# Fitting an antibody to a Campylobacter cell division protein

The target was a cell division protein from Campylobacter, or possibly one domain of it. The binding site was largely helical, with a mix of charged, polar and hydrophobic side chains.

Target sequence: MKTNDEKIAEQDLIYEINILLDAMLLYAGVKRERLADAAQLYIENIDVVLQNSDASGADEVIAVVEFLRSKYAELFENKG

Starting antibody Fv: VH: QITLKESGPTLVKPTQTLTLTCTFSGFDFDEAPVALSWIRQPPGKALEWLASIDKYDDKSYNPSLKSRLTVTKDTSKNQVVLTMTNMDPVDTATYYCAREDISAFEYWGQGTLVTVSS VL: DIQMTQSPSSLSTSVGDRVTITCRASQDVGLLLAWYQQKPGKAPKLLIYDASTLQSGVASRFSGSGSGTDFTFTISSLQPEDVATYFCQQLYSGPDTFGQGTKLEIK

Predicted starting complex, target first:
């Protein structure tokens, strides 16, 4: 059974994880107007990408982002 | 039961625009996996992916054909439409509609042969 | 584009023989590779996805293996109904390119 303080702490962690995901996708070059779509695609594809990968830790995140960049290039800003 | 069916003209003259419609049933496009795709196959040749459209209305195109292709959807009619401009005899092929999941194209239409000739 | 190269381009063998087809990707595609069977006048039929996972309803004589750039498709004991063209496809990078196909015939 969770106390009110434990529920607040969990909500703060969930919020922090979500904004870190958003910030990471923006730094990776995701168009700001596509951020919600990119975050959803990240979540939907994480398991399939990682079952095909030896990556661990931060490299897991990188592997999924590189998959999105390769598969869903229109989410990302073009670089000259 | 998931079904896909291509419809449109079977004979097109050079320079004309081809419009093909994929009518689908048996799934909700807004809750389905990622995309409906158009693929073509010239007689005796390899399959060539052309375009896709997903539930977010993202459209992806084969880069070599992008200037000639437009894909749109009307989920109220369960339809996805491909338009290909400036048709040429080399574009003669069977055109397929298929549903793409991340891992494969599990569901395909029967295909429609489009012949481009004078 | 990631190029998919199949080998051999055609194969003629006997009922009951083991058939092996290879597919090589020009770049690492992980396990995101599918195998299809296509009979004349028909749409491709999915046989294997994620390199080695057998699609539901597909005979157990079909199998796949490999990862990264080198993939193998196997029919353990060829049956008459297996006469078809077989294609690999990568699904890692758009466009989702297909191999050129392997035409399988019975002697």
């Amino acid at each position: 059974m969770k106390t009110n303080d434990e529920k607040i702490a969990e909500q703060d962690l969930i919020y922090e994880i979500n904004i870190l995901l958003d910030a990471m996708l923006l730094y990776a070059g995701v168009k700001r107007e596509r951020l919600a779509d990119a975050a959803q695609l990240y979540i939907e594809n994480i398991d399939v990408v990682l079952q095909n990968s030896d990556a661990s830790g931060a490299d897991e995140v990188i592997a999924v982002v590189e998959f999105l960049r390769s598969k869903y290039a229109e989410l990302f800003e073009n670089k000259g | 039961q998931i079904t896909l069916k291509e419809s449109g003209p079977t004979l097109v003259k050079p320079t004309q625009t081809l419009t093909l419609t994929c009518t689908f049933s048996g799934f909700d496009f807004d809750e389905a996996p990622v995309a409906l795709s158009w693929i073509r196959q010239p007689p005796g040749k390899a399959l060539e992916w052309l375009a896709s459209i997903d539930k977010y209305d993202d459209k992806s195109y084969n880069p070599s054909l992008k200037s000639r292709l437009t894909v749109t959807k009307d989920t109220s009619k369960n339809q996805v439409v491909l338009t290909m401009t400036n048709m040429d005899p080399v574009d003669t092929a069977t055109y397929y509609c298929a549903r793409e999941d991340i891992s494969a194209f599990e569901y395909w239409g029967q295909g429609t042969l489009v012949t481009v000739s004078s | 584009d990631i190029q998919m190269t199949q080998s051999p381009s055609s194969l003629s063998t006997s009922v009951g023989d083991r058939v092996t087809i290879t597919c090589r990707a020009s770049q690492d595609v992980g396990l995101l590779l599918a195998w299809y069977q296509q009979k004349p006048g028909k749409a491709p039929k999915l046989l294997i996805y994620d390199a080695s996972t057998l699609q539901s309803g597909v005979a157990s004589r079909f199998s796949g293996s490999g990862s990264g750039t080198d993939f193998t498709f196997t029919i353990s004991s060829l049956q008459p109904e297996d006469v078809a063209t077989y294609f690999c496809q990568q699904l890692y990078s758009g466009p989702d390119t297909f191999g050129q196909g392997t035409k399988l015939e019975i002697k």

Residues are numbered sequentially along each chain, not by an antibody scheme. All structures and binding effects here were computed, and none were measured. Each round mutated the current lead, the best design up to that point.

## Light-chain CDR1 and heavy-chain CDR2

With light-chain G30S in place, predicted binding was about the same as for the starting design. This CDR1 glycine had no consistent contact with the target, and the serine variant could not be placed reliably. Glycine stayed.

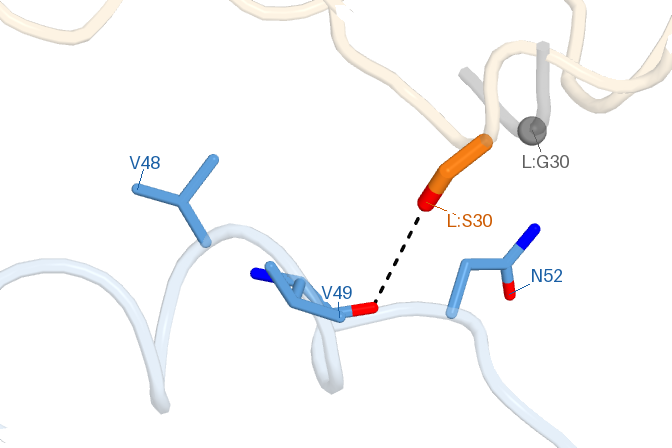
Light-chain G30S near target V48, V49 and N52, with the old residue gray, the new one orange and the target blue. Here and below, any dashes link polar atoms that lie close in one sampled model; the text follows the consensus of the predictions, so the two can differ.

The heavy-chain K59S form was predicted to perform on a par with the current lead and was not kept. The CDR2 lysine only grazed target E74, suggesting that its side chain contributed little, though the variant's binding geometry was uncertain.

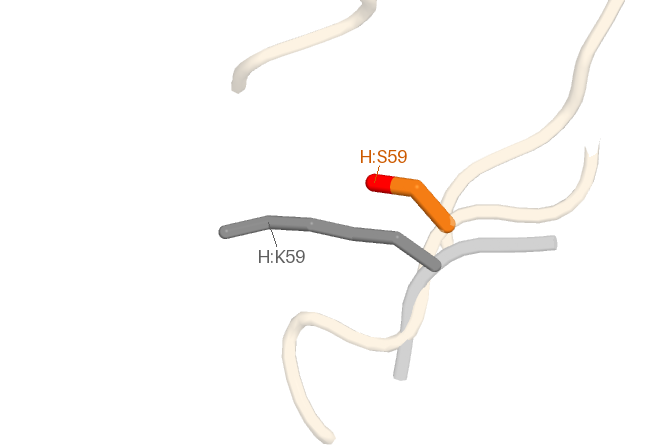
Heavy-chain K59S, with no target residue close enough to draw.

Under heavy-chain Y56F, computed binding improved, and this became the current lead. Both rings rested against target D37 and L41, so the contacts did not explain the gain. Removing the hydroxyl may have suited the hydrophobic surface around L41.

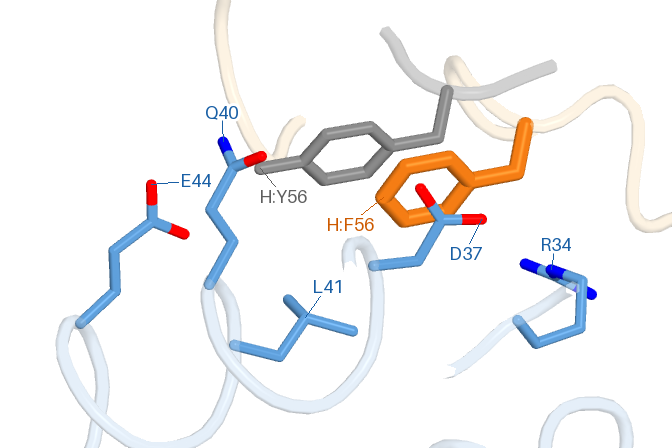
Heavy-chain Y56F with target R34, D37, Q40, L41 and E44.

In the heavy-chain D58V variant, the modelled interaction was preserved. Aspartate had formed a salt bridge with target R34 while sitting against the like-charged E74. Valine instead met target Y72 and L75, while heavy-chain F56 reached target Q40 and the heavy-chain K59 backbone hydrogen-bonded to E74. These gains apparently just offset the lost bridge, and aspartate stayed.

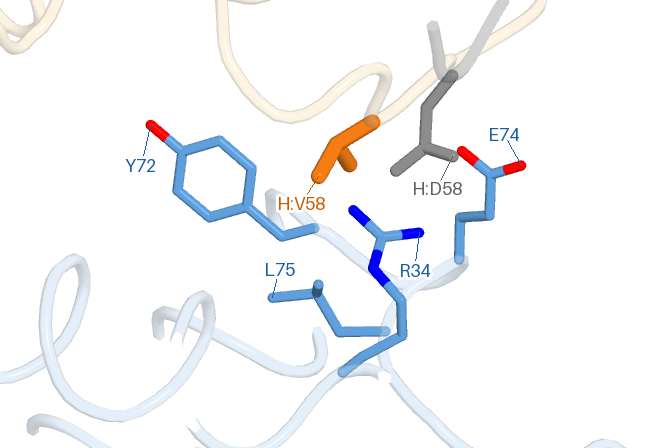
Heavy-chain D58V with target R34, Y72, E74 and L75.

## Heavy-chain CDR3 and CDR1

Heavy-chain I102Y left the antibody a far weaker predicted binder and was dropped. The CDR3 isoleucine had nestled against target V48, whereas the tyrosine variant had no dependable placement. A long ring with a polar tip may not fit this hydrophobic spot.

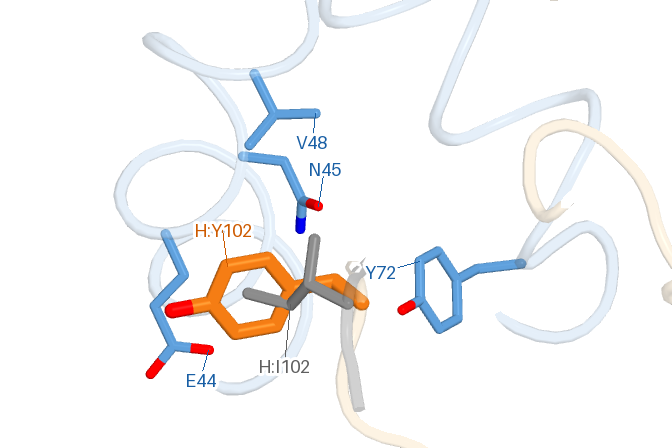
Heavy-chain I102Y with target E44, N45, V48 and Y72.

With heavy-chain E31H swapped in, the antibody was expected to bind much like the current lead. Neither residue at this CDR1 position engaged the target consistently, which probably explains the indifference. Glutamate stayed.

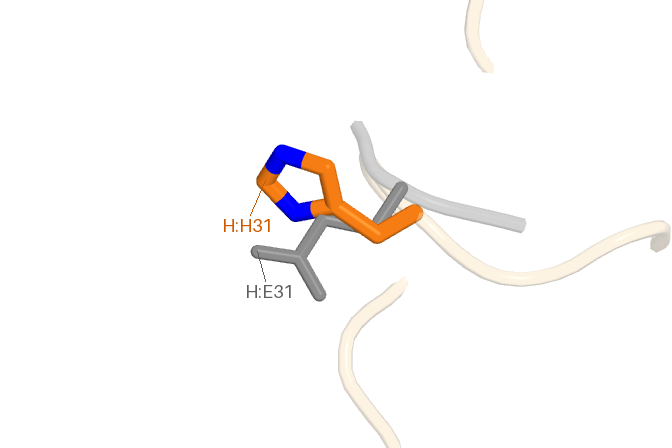
Heavy-chain E31H, with no target residue near enough to show.

## Light-chain CDR3 and heavy-chain CDR2

With heavy-chain F56H and light-chain S93L in place, predicted binding was far weaker, and neither was kept. Phenylalanine had covered target D37 and L41, and serine had hydrogen-bonded to target S70. Histidine is more polar and leucine lacks a hydroxyl, so either could have hurt. The variant gave no trustworthy structure.

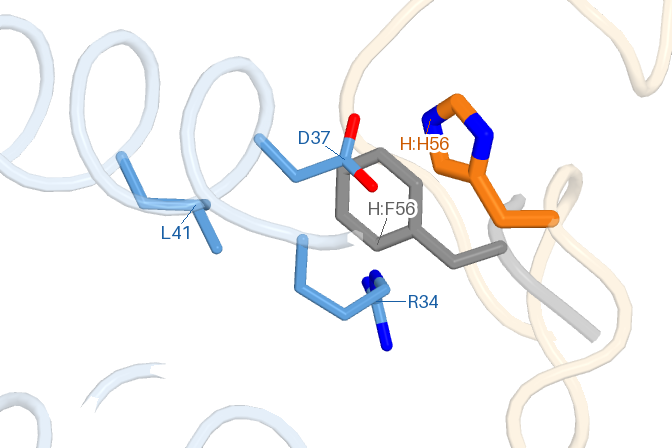
Heavy-chain F56H with target R34, D37 and L41.

The light-chain L91W form performed far worse than the current lead in the predictions and was discarded. Leucine had hydrogen-bonded to target K71 through its backbone. Tryptophan's bulk may have displaced that backbone, although the new arrangement was unresolved.

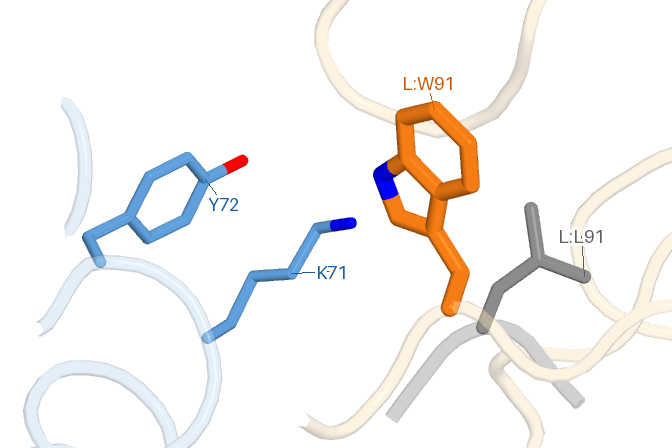
Light-chain L91W with target K71 and Y72.

Modelled binding under light-chain G94Y was preserved. Glycine's backbone hydrogen bond to the target S70 backbone gave way to tyrosine lying against target K71. The exchange seemed roughly even, and glycine stayed.

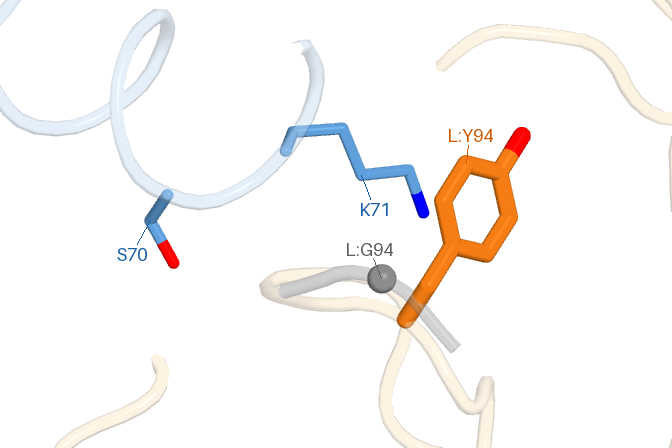
Light-chain G94Y with target S70 and K71.

In the heavy-chain K55F variant, the predicted interaction was weakened, so lysine remained. It had only brushed target Q40 and E44, but its positive charge may have complemented the glutamate. Where phenylalanine would sit was unclear.

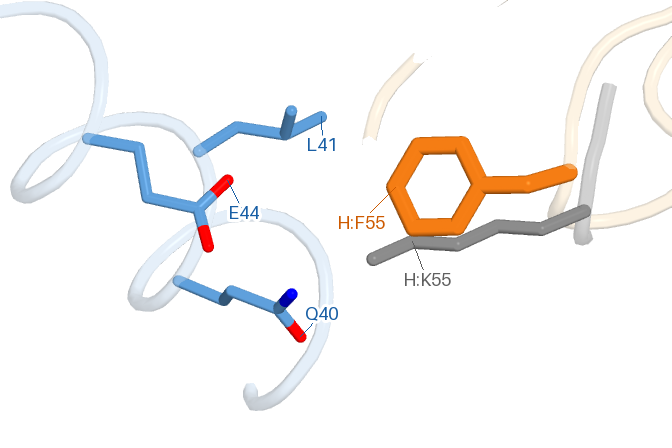
Heavy-chain K55F with target Q40, L41 and E44.

## The CDR1 loops and heavy-chain CDR2

Light-chain L31A left the antibody a stronger predicted binder and was carried forward. Leucine had pressed against target Q51 and N52, which alanine merely skimmed. A large hydrophobic group may have been a poor neighbor for those polar amides. Heavy-chain D58 also lost contact with target E74, possibly easing repulsion.

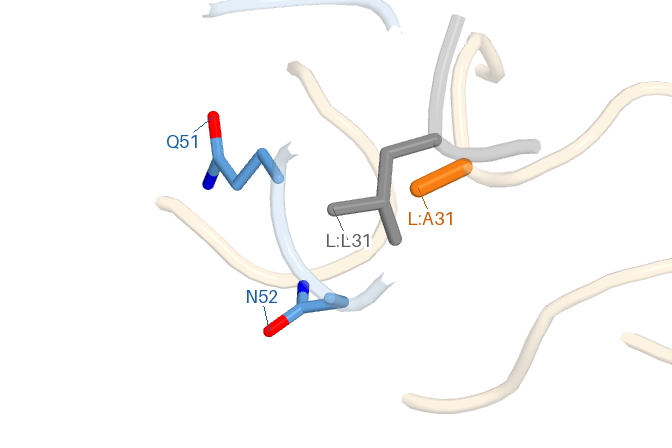
Light-chain L31A with target Q51 and N52.

With heavy-chain D58V swapped into this new lead, computed binding again ended up about level, and the mutation was not adopted. Valine once more traded the salt bridge to target R34 for contact with Y72 and L75. The backbones of heavy-chain F56 and K59 gained hydrogen bonds to target R34 and E74, respectively.

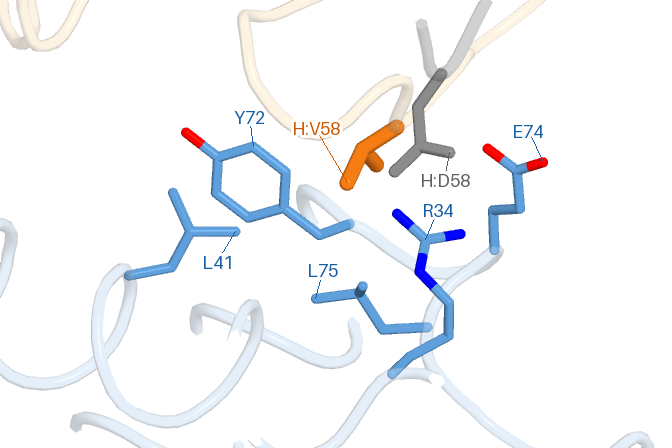
Heavy-chain D58V with target R34, L41, Y72, E74 and L75.

With heavy-chain A35L and D58V in place together, predicted binding was far stronger, and both joined the current lead. The CDR1 alanine had made no stable contact, while leucine just reached target K71 and Y72. Valine and its neighbors repeated the previous round's changes. Heavy-chain I102 gained contact with target F67, although light-chain L32 lost target V48 and light-chain S93 lost its hydrogen bonding to target S70.

Since D58V alone had been neutral, adding A35L made the difference, perhaps by filling space around target Y72. Leucine was never tried alone, so it may have needed the valine.

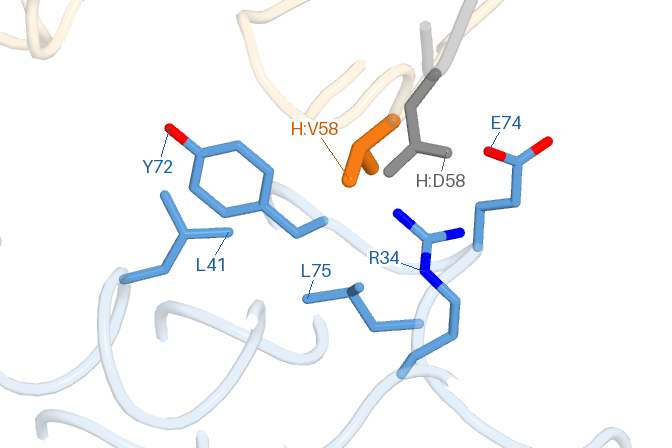
Heavy-chain D58V in the double mutant, with target R34, L41, Y72, E74 and L75.

## The light chain around target F67

The light-chain Y92E form was predicted to perform far worse than the current lead and was rejected. The CDR3 tyrosine had lain against target F67 and S70 and hydrogen-bonded to the F67 backbone. Glutamate made only glancing contact with these and K71, probably a poor substitute for a ring beside an aromatic surface. Hydrogen bonds from light-chain D50 to target Q51 and from the light-chain S93 backbone to target K71 also disappeared, and new contacts elsewhere did not compensate.

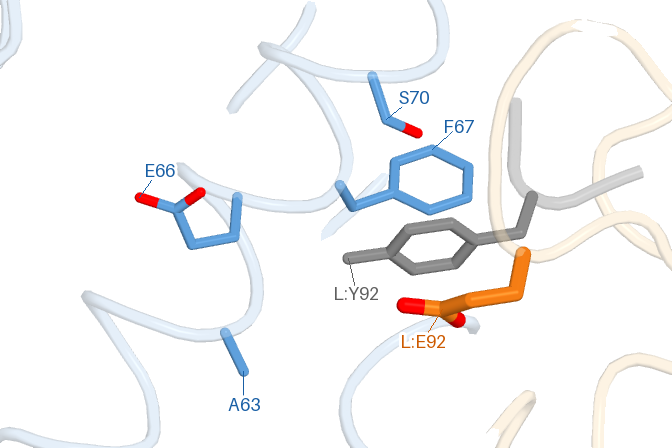
Light-chain Y92E with target A63, E66, F67 and S70.

Under light-chain L32F, expected binding was preserved. The CDR1 leucine had touched target F67, and phenylalanine added V48, V49 and N52. Light-chain A31 and D50 gained hydrogen bonds to target N52, while light-chain S93 lost its backbone bond to target K71. The broader contact brought no clear benefit, so leucine stayed.

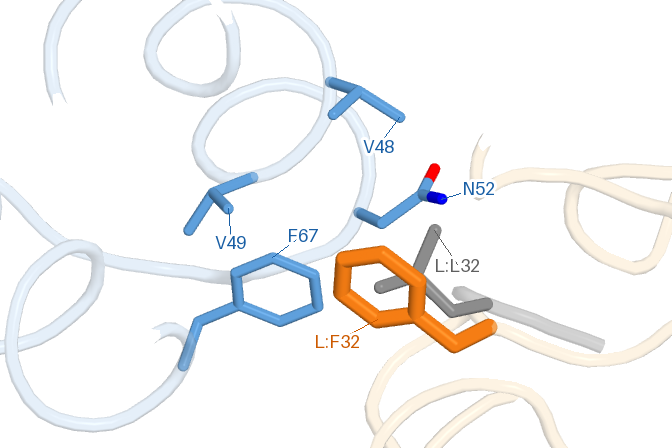
Light-chain L32F with target V48, V49, N52 and F67.

## The heavy chain along target R34 to E44

In the heavy-chain P33R variant, the modelled interaction held steady. The CDR1 proline had scarcely reached target E44, whereas arginine lay against it and hydrogen-bonded to its backbone. Losing proline's rigidity may have cancelled that gain, and the mutation was set aside.

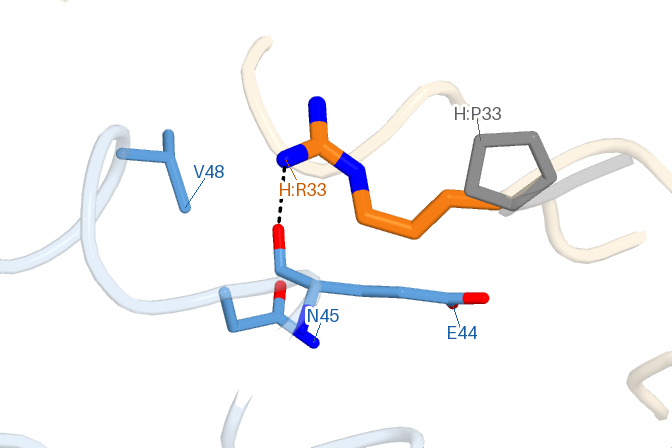
Heavy-chain P33R with target E44, N45 and V48.

Heavy-chain F56K and D57R together left the antibody a far weaker predicted binder, and neither was retained. Phenylalanine had rested on target D37, Q40 and L41, with its backbone bonded to R34, while aspartate had only grazed target R34 and E74. The variant could not be positioned with confidence. Losing the ring or adding positive charge near R34 could each have been responsible.

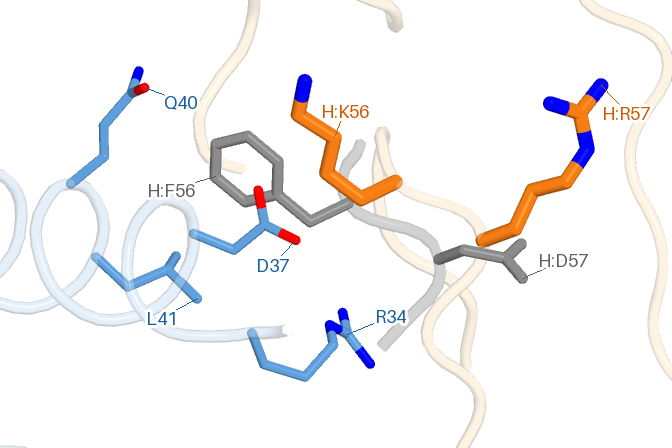
Heavy-chain F56K and D57R laid onto the earlier design's pose, with target R34, D37, Q40 and L41.

## The whole interface

The best design carried heavy-chain A35L, Y56F and D58V with light-chain L31A. Its predicted binding was far better than the starting design's, and its interface was modelled with confidence.

Final sequence: VH: QITLKESGPTLVKPTQTLTLTCTFSGFDFDEAPVLLSWIRQPPGKALEWLASIDKFDVKSYNPSLKSRLTVTKDTSKNQVVLTMTNMDPVDTATYYCAREDISAFEYWGQGTLVTVSS VL: DIQMTQSPSSLSTSVGDRVTITCRASQDVGALLAWYQQKPGKAPKLLIYDASTLQSGVASRFSGSGSGTDFTFTISSLQPEDVATYFCQQLYSGPDTFGQGTKLEIK

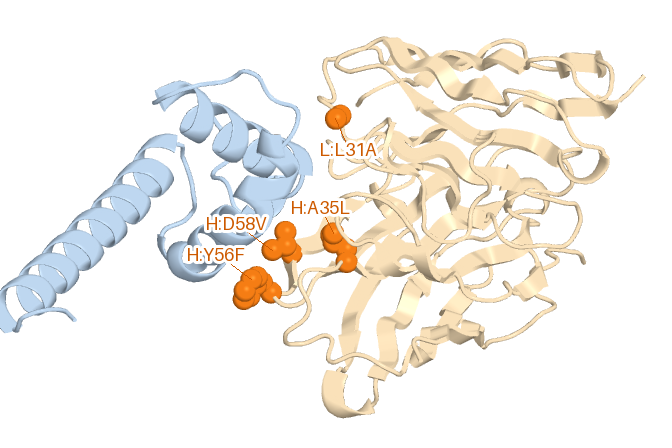
The final complex, with the target pale blue, the antibody pale orange and the mutated side chains as orange spheres.

Against this target, the predictions favored hydrophobic contacts of the appropriate size: heavy-chain F56 on target L41, heavy-chain I102 on target V48 and F67, and the light-chain Y92 ring on target F67. They also favored aliphatic side chains at heavy-chain 35 and 58 together, near target Y72, and a small residue at light-chain 31 beside target N52.

Polar contacts completed the modelled interface. Target K71 formed salt bridges with heavy-chain E100 and light-chain D96, neither of which was varied, and target E44 paired with heavy-chain K55. The light-chain CDR3 backbone hydrogen-bonded to target S70 and K71.

The predictions argued against bulky rings at heavy-chain 102 and light-chain 91, an acid at light-chain 92, and replacing the heavy-chain K55 charge with a ring. Polar or charged residues at heavy-chain 56 also looked risky, though histidine and lysine were tried only alongside other mutations. Extra contact alone was often not enough to improve predicted binding.